Interviewer: The target is a phage gp6-like head-tail connector protein: MWYPAKVTTAATAEPVTLDDVKRRLRVDFADEDVDIELMIASARDHAEKYCNVLFAEQTVELKCDCWGDLARLPVAPVSSVTSIAYVDTDGATQTLAADAYEQRLEGLEPAIVLAYGKQWPAIRSGSRITVTAVAGYEEAPPAVKHALLLFIADAYGTRENSKVDDWTALDALLCNFRRG

The starting design is an antibody Fv: VH: QVQLTESGPGLVAPSQSLSITCTVSGFSLTRYDVHWVRQPPGKGLEWLVVIYYDGGTAYNSALKSRLSISKDNSKSQVFLKMNSLQTDDTAMYYCARFRGPQYWGQGTTLTVSS VL: DIELTQSPATLSVTPGDSVSLSCRASQSIYFLLHWYQQKSHESPRLLIKYAKALMSGIPSRFSGSGSGTDFTLSINSVETEDFGMYFCQQSASSRYTFGGGTKLEIK

Predicted complex (target, then binder):
Amino acid sequence: MWYPAKVTTAATAEPVTLDDVKRRLRVDFADEDVDIELMIASARDHAEKYCNVLFAEQTVELKCDCWGDLARLPVAPVSSVTSIAYVDTDGATQTLAADAYEQRLEGLEPAIVLAYGKQWPAIRSGSRITVTAVAGYEEAPPAVKHALLLFIADAYGTRENSKVDDWTALDALLCNFRRG
Amino acid sequence: QVQLTESGPGLVAPSQSLSITCTVSGFSLTRYDVHWVRQPPGKGLEWLVVIYYDGGTAYNSALKSRLSISKDNSKSQVFLKMNSLQTDDTAMYYCARFRGPQYWGQGTTLTVSS
Amino acid sequence: DIELTQSPATLSVTPGDSVSLSCRASQSIYFLLHWYQQKSHESPRLLIKYAKALMSGIPSRFSGSGSGTDFTLSINSVETEDFGMYFCQQSASSRYTFGGGTKLEIK
């Protein structure tokens, strides 16, 4: 069983830039820049929750109950697994040797599997395994960037009570990027 | 310095009309929308109306038949009018700018009483 | 119109407690939910914009979360200056609406 992911190093770049958004909005002045940046971050957060995918690259700490949970990581995509820590039967925190496991990180179904000829070490009953990983798209898919720009343009210029129908159509643009 | 200041009559009799003015400084009414919000004593906030930078408007649907909004861009003034006042229109009336950094006026009290 | 339902109506707490205030929208408003604090005889003060963005000058003990229809304002370790009314407001429609408010009061 996986516990909620913890971000240990926040993303330094958004999937769309302030300049991209300002071009889309046809805004050539700077006094709304901070507000637009806040919109970008919140629109990304919405898309991530809808898709169950990270669209900005960040470092996360992931905790689970047993070695079998590693067969499907709780975040996607994952570009690398930095370390795997566990608590041994004596109560000491250990780092699993990198040659003990293989990373299968292609696509949206990242997994960590046992390396050929290796075995999982014993862990203390009731303890948790900690996986540290780099997760999220380095470059968001073009369709996701387009959806984010449309979300922001609608939020910036909205004048009608029918916005929910427009947002439903925009969620449909994200549908093909949803994880499971 | 962005500032919004409401001015109005204070006390009005039932069935009469309200006219209140929002005077703005530090920004242009041709670039920013201005909203009106009211708050009856001891109660919550009720959004009333917006006048957009280009002169378009949107109204609270329950009050639309009694509200009108206009502005004079050159005088930096926004005008709220409400007809057929009743005692439950007694409230603090605010004008505000929401987009970008947000600013509120201090409010002006309207009392509807005979 | 988009209805915002705040709960609870009143929270009675001791300074130092951590609290969460709920705002639920009648339909999805994505991230377009904003949180305000209002003390007696003052204009509302914007705390959180776009569900999670903390405004400049607002203490870090305030945080916002949520998306879609369910939103939360959290105050970690309430201070005496935090007592007052809290409102949520949506900007997803041209017709803005406010929640009914949550009163945060000393126990």

How does it sit?

Designer: Its light chain lies against the target's helices, with aromatic side chains near M39, H46, F151 and W167. The heavy chain pairs charges with the loop residues D31, E32 and R159. Binder residues carry H: or L: and are numbered sequentially along each chain; target residues have no prefix. All structures and binding outcomes here are computational estimates, and none has been measured.

Interviewer: The first candidate is L:Y50→M. That tyrosine packs against D35, L38 and M39, hydrogen-bonds to D35, and bonds to S42 through backbone. What happens?

Designer: The substitution is predicted to be damaging. Methionine touches L38, M39 and S42 but makes neither hydrogen bond. The site probably suits a side chain that offers both a greasy face and a polar tip.

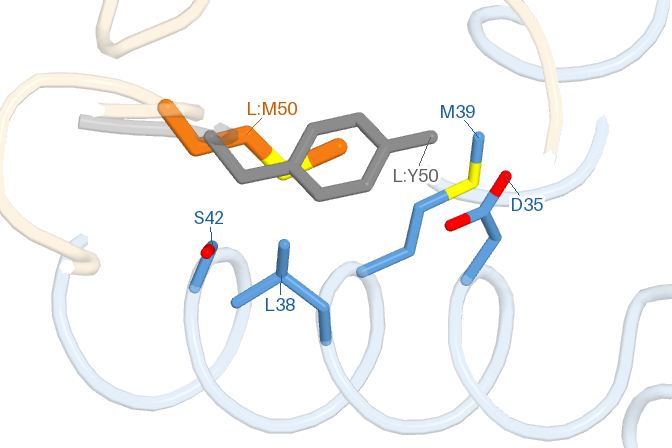
L:Y50→M beside D35, L38, M39 and S42, with the old side chain gray, the new one orange and target residues blue. The close-ups each come from a single predicted structure, whose polar contacts are dashed; the description keeps to bonds found in a majority of the models.

Interviewer: What about H:R99→V with L:S93→N? The arginine salt-bridges E32 and rests on Y156, while the serine grazes T158.

Designer: This pair is predicted to be severely damaging, and no reliable binding arrangement emerges. Valine has neither arginine's reach nor its charge, making it the likelier cause, although the substitutions aren't separated.

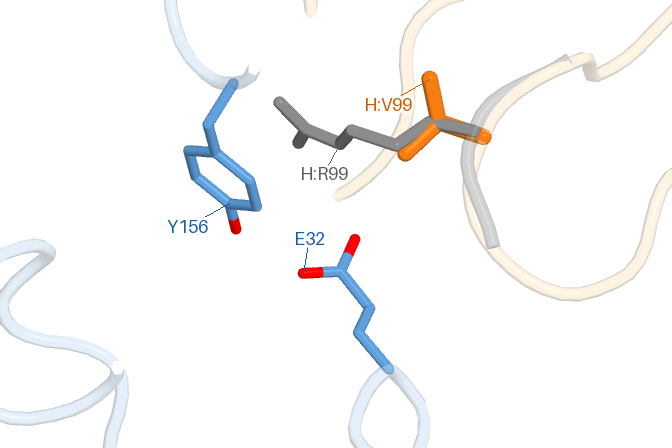
H:R99→V, overlaid on the earlier pose, near E32 and Y156.

Interviewer: Next come L:Y30→V, L:F31→E and L:S94→T. The tyrosine contacts H46, F151, W167 and D171, hydrogen-bonding to D171 and the W167 backbone. The phenylalanine covers M39, S42 and A43, and the serine meets R159.

Designer: Together they are predicted to be damaging. Valine keeps H46, F151 and W167, but threonine only brushes K163. Glutamate hydrogen-bonds to S42 while approaching the acidic D45, so repulsion and reduced nonpolar coverage may both contribute.

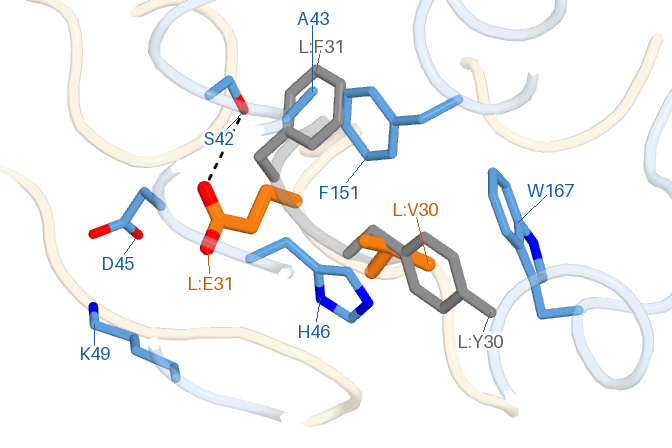
L:Y30→V and L:F31→E among S42, A43, D45, H46, F151 and W167.

Interviewer: And L:Y30→F with L:F31→V, replacing those same aromatics?

Designer: That combination is predicted to be advantageous and becomes the working design. L:F30 gives up the hydrogen bonds but keeps H46, F151 and W167, adding A43 and L170. L:V31 touches S42 and H46. Nonpolar packing seems to matter more here than the hydroxyl, though neither substitution can take sole credit.

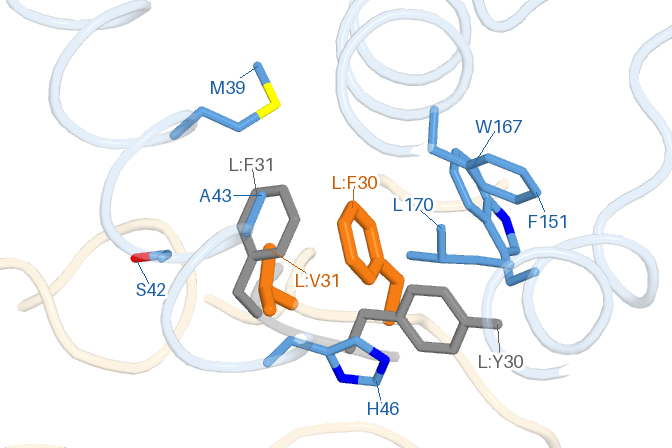
L:Y30→F and L:F31→V among M39, S42, A43, H46, F151, W167 and L170.

Interviewer: Now take H:Y52→E, L:Y50→N and L:S94→K. H:Y52 and L:S94 both lean on R159, the serine also bonds to the E160 backbone, and L:Y50 still spans D35 to S42.

Designer: The trio is predicted to be very damaging, leaving no dependable model of the complex. Two aromatic surfaces disappear and a positive charge may land beside R159. Any of these could be responsible.

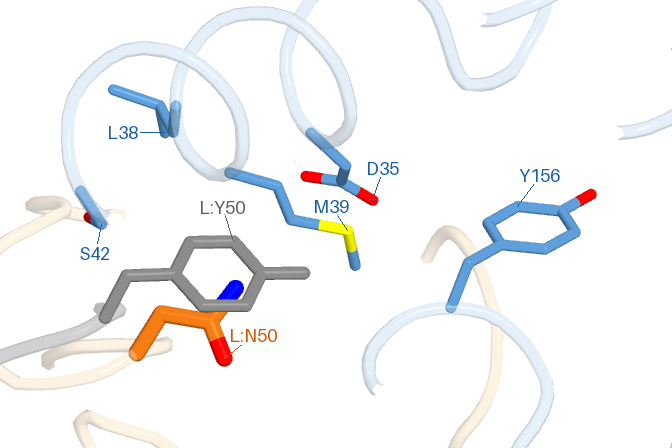
L:Y50→N with D35, L38, M39, S42 and Y156.

Interviewer: How about L:K52→I with L:A92→E? The lysine touches S42 and salt-bridges D45. The alanine sits against W167, with a backbone hydrogen bond to it.

Designer: On this working design, they are predicted to be severely damaging, and the binder's placement becomes uncertain. Losing a salt bridge while putting a charge beside tryptophan might explain it, but there are no trustworthy new contacts to inspect.

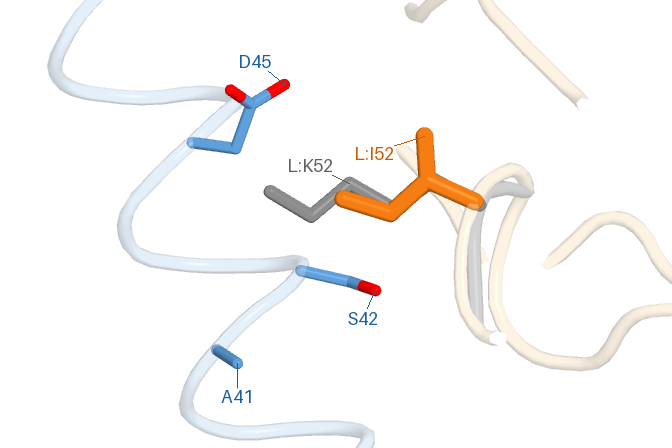
L:K52→I, overlaid on the earlier pose, near A41, S42 and D45.

Interviewer: Another candidate combines H:Y53→T, L:V31→F and L:A92→E. The tyrosine has no consistent target contact, the valine touches S42 and H46, and the alanine lies against W167.

Designer: This set is predicted to be advantageous, so all three enter the working design. The binder shifts, and the restored L:F31 reaches S42, A43, H46, F151 and A155. L:E92 makes a backbone hydrogen bond to K163, despite lying near the acidic D154. H:T53 still has no steady partner, while H:Y52 gains contact with T158. Broader aromatic packing and the new seating plausibly help, but the individual contributions are unknown.

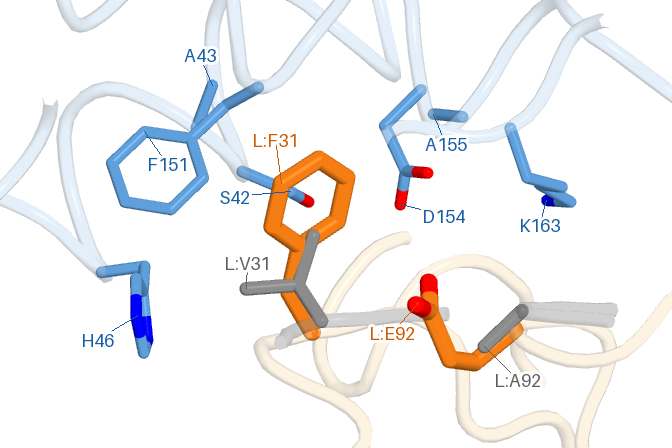
L:V31→F and L:A92→E with S42, A43, H46, F151, D154, A155 and K163.

Interviewer: What does L:F30→L do alone? That ring now contacts H46, F151 and W167.

Designer: It is predicted to be tolerated, with essentially no change, and the working design keeps phenylalanine. Leucine meets the same residues, which suggests that nonpolar bulk is enough without a ring.

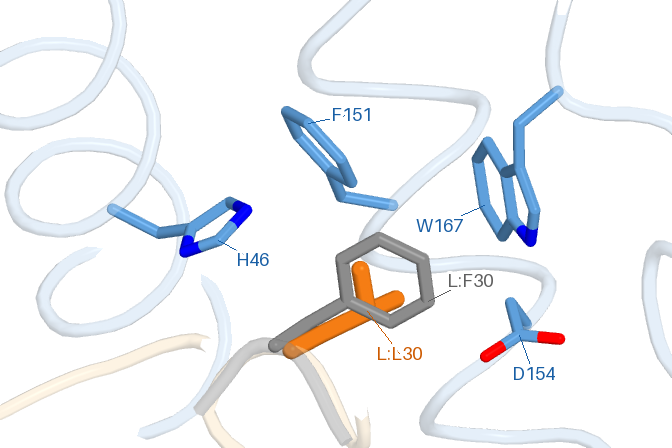
L:F30→L near H46, F151, D154 and W167.

Interviewer: And L:K52→I by itself? Here the lysine salt-bridges D45 but also sits near the positive R44.

Designer: This time it is predicted to be advantageous, and it joins the working design. Isoleucine packs against S42 and D45, and L:E92 gains a salt bridge to K163. Relieving repulsion from R44 may outweigh the lost pairing. Both substitutions from the earlier unfavorable pair are now present, so their effect apparently depends on the surrounding residues and pose.

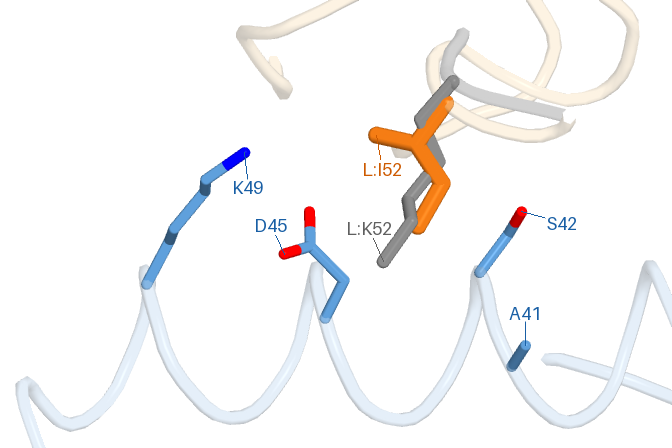
L:K52→I with A41, S42, D45 and K49.

Interviewer: H:G100 only skims D35. What follows from H:G100→P?

Designer: Proline is predicted to be tolerated but brings no clear gain, so glycine stays. It packs on D35, while heavy-chain packing against F29, T158 and Y156 drops away. Those effects may cancel.

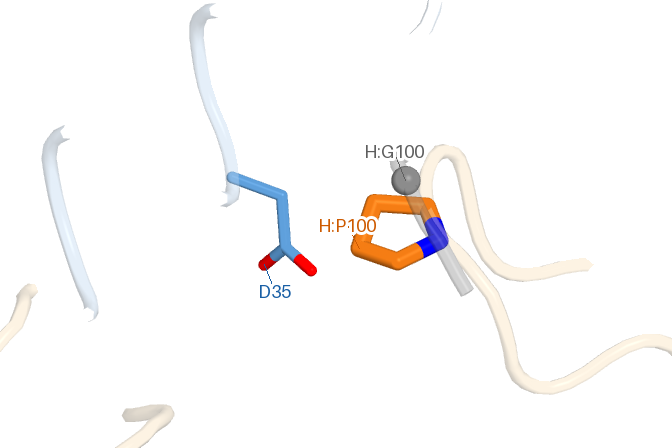
H:G100→P beside D35.

Interviewer: Consider H:Y32→L with L:S91→L. The original residues make only glancing contact, with D31 and K163 respectively.

Designer: The leucines are predicted to be damaging as a pair. H:L32 packs against E32, and L:L91 still hardly reaches K163. These contacts don't explain the decline.

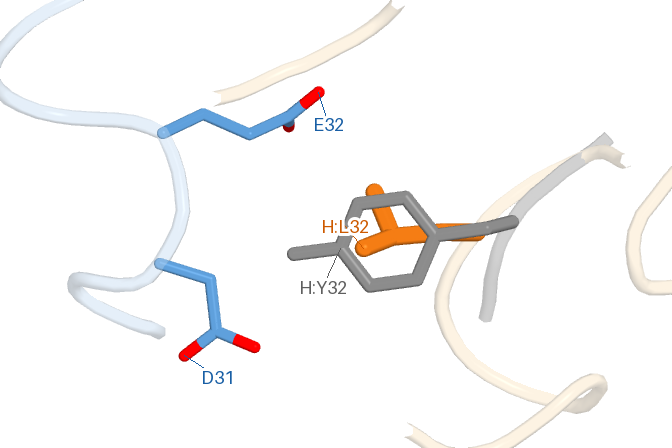
H:Y32→L near D31 and E32.

Interviewer: What of H:R99→Y with L:S91→V? The serine brushes K163. The arginine packs on E32 and Y156, salt-bridging the former and hydrogen-bonding to the latter's backbone.

Designer: That candidate is predicted to be highly damaging, with no credible bound pose. Tyrosine supplies bulk but cannot replace the charge pairing, a likely problem, though valine may contribute too.

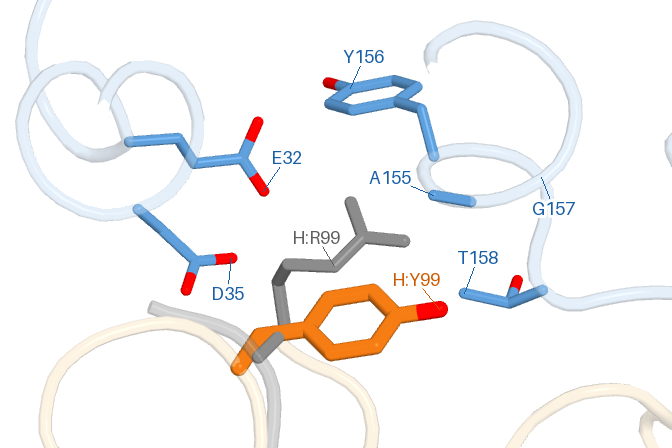
H:R99→Y, overlaid on the earlier pose, near E32, D35, Y156 and T158.

Interviewer: Then H:D54→E with H:R99→E? The aspartate salt-bridges R159, and the arginine holds E32 and Y156 as before.

Designer: These are predicted to be severely damaging, again without a convincing complex. H:E54 preserves its charge, whereas H:E99 would bring an acid toward E32 and D35. Every replacement of H:R99 accompanies a large predicted loss, which points to the arginine, although it is never changed alone.

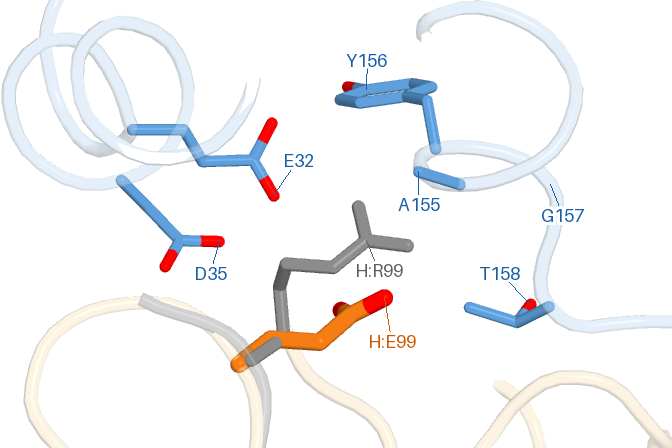
H:R99→E, overlaid on the earlier pose, near E32, D35, Y156 and T158.

Interviewer: How does H:D33→F with L:E92→H fare? The aspartate hydrogen-bonds to T158. The glutamate sits near D154 and holds K163 by a salt bridge and a backbone hydrogen bond.

Designer: The pairing is predicted to be damaging. Phenylalanine packs on G157 and histidine hydrogen-bonds to D154, but the bonds to T158 and K163 go, along with some neighboring contacts to Y156 and R159. The new interactions probably don't repay those losses.

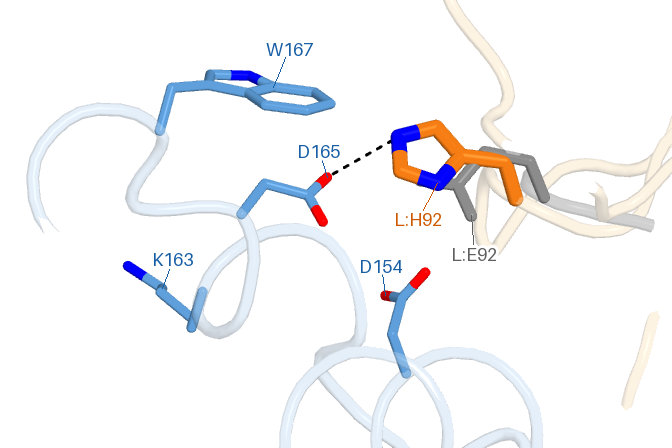
L:E92→H with D154, K163, D165 and W167.

Interviewer: Which design comes out best overall?

Designer: The one carrying H:Y53→T, L:Y30→F, L:K52→I and L:A92→E, with L:F31 back as it began. It is predicted to bind far better than the start, through a confidently modelled interface.

Its sequence is: VH: QVQLTESGPGLVAPSQSLSITCTVSGFSLTRYDVHWVRQPPGKGLEWLVVIYTDGGTAYNSALKSRLSISKDNSKSQVFLKMNSLQTDDTAMYYCARFRGPQYWGQGTTLTVSS VL: DIELTQSPATLSVTPGDSVSLSCRASQSIFFLLHWYQQKSHESPRLLIKYAIALMSGIPSRFSGSGSGTDFTLSINSVETEDFGMYFCQQSESSRYTFGGGTKLEIK

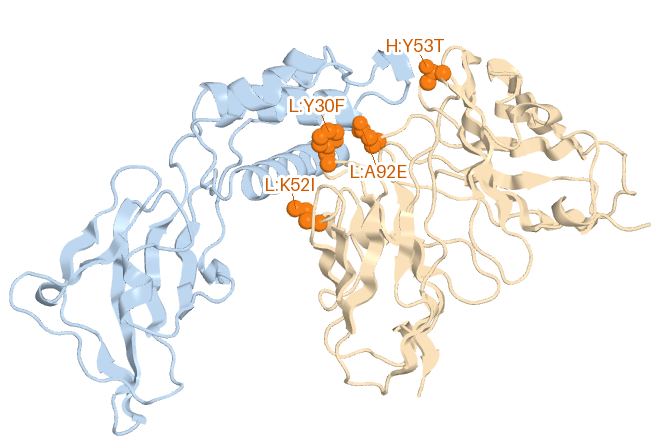
The final complex, with the target pale blue, the binder pale orange and side chains that differ from the start as orange spheres.

Interviewer: So what does this target want from a binder?

Designer: The predictions favor nonpolar packing on the helices and complementary charges along the loops. L:30 suits phenylalanine or leucine against H46, F151 and W167, with L:F31 covering the adjoining surface. L:Y50 offers a ring to L38 and M39 and a hydrogen bond to D35. In the final pose, L:52 does better with isoleucine than lysine.

Along the loops, they favor keeping H:R99 against E32 and Y156, H:D33 at T158 and L:E92 at K163, though that evidence comes from combined substitutions. H:R31 with D31, H:D54 and H:Y52 with R159, and L:K49 with D35 complete the modelled interface.

They argue against replacing H:R99 or L:Y50, placing an acid at L:31 near D45, or assuming that a substitution behaves the same once its neighbors change.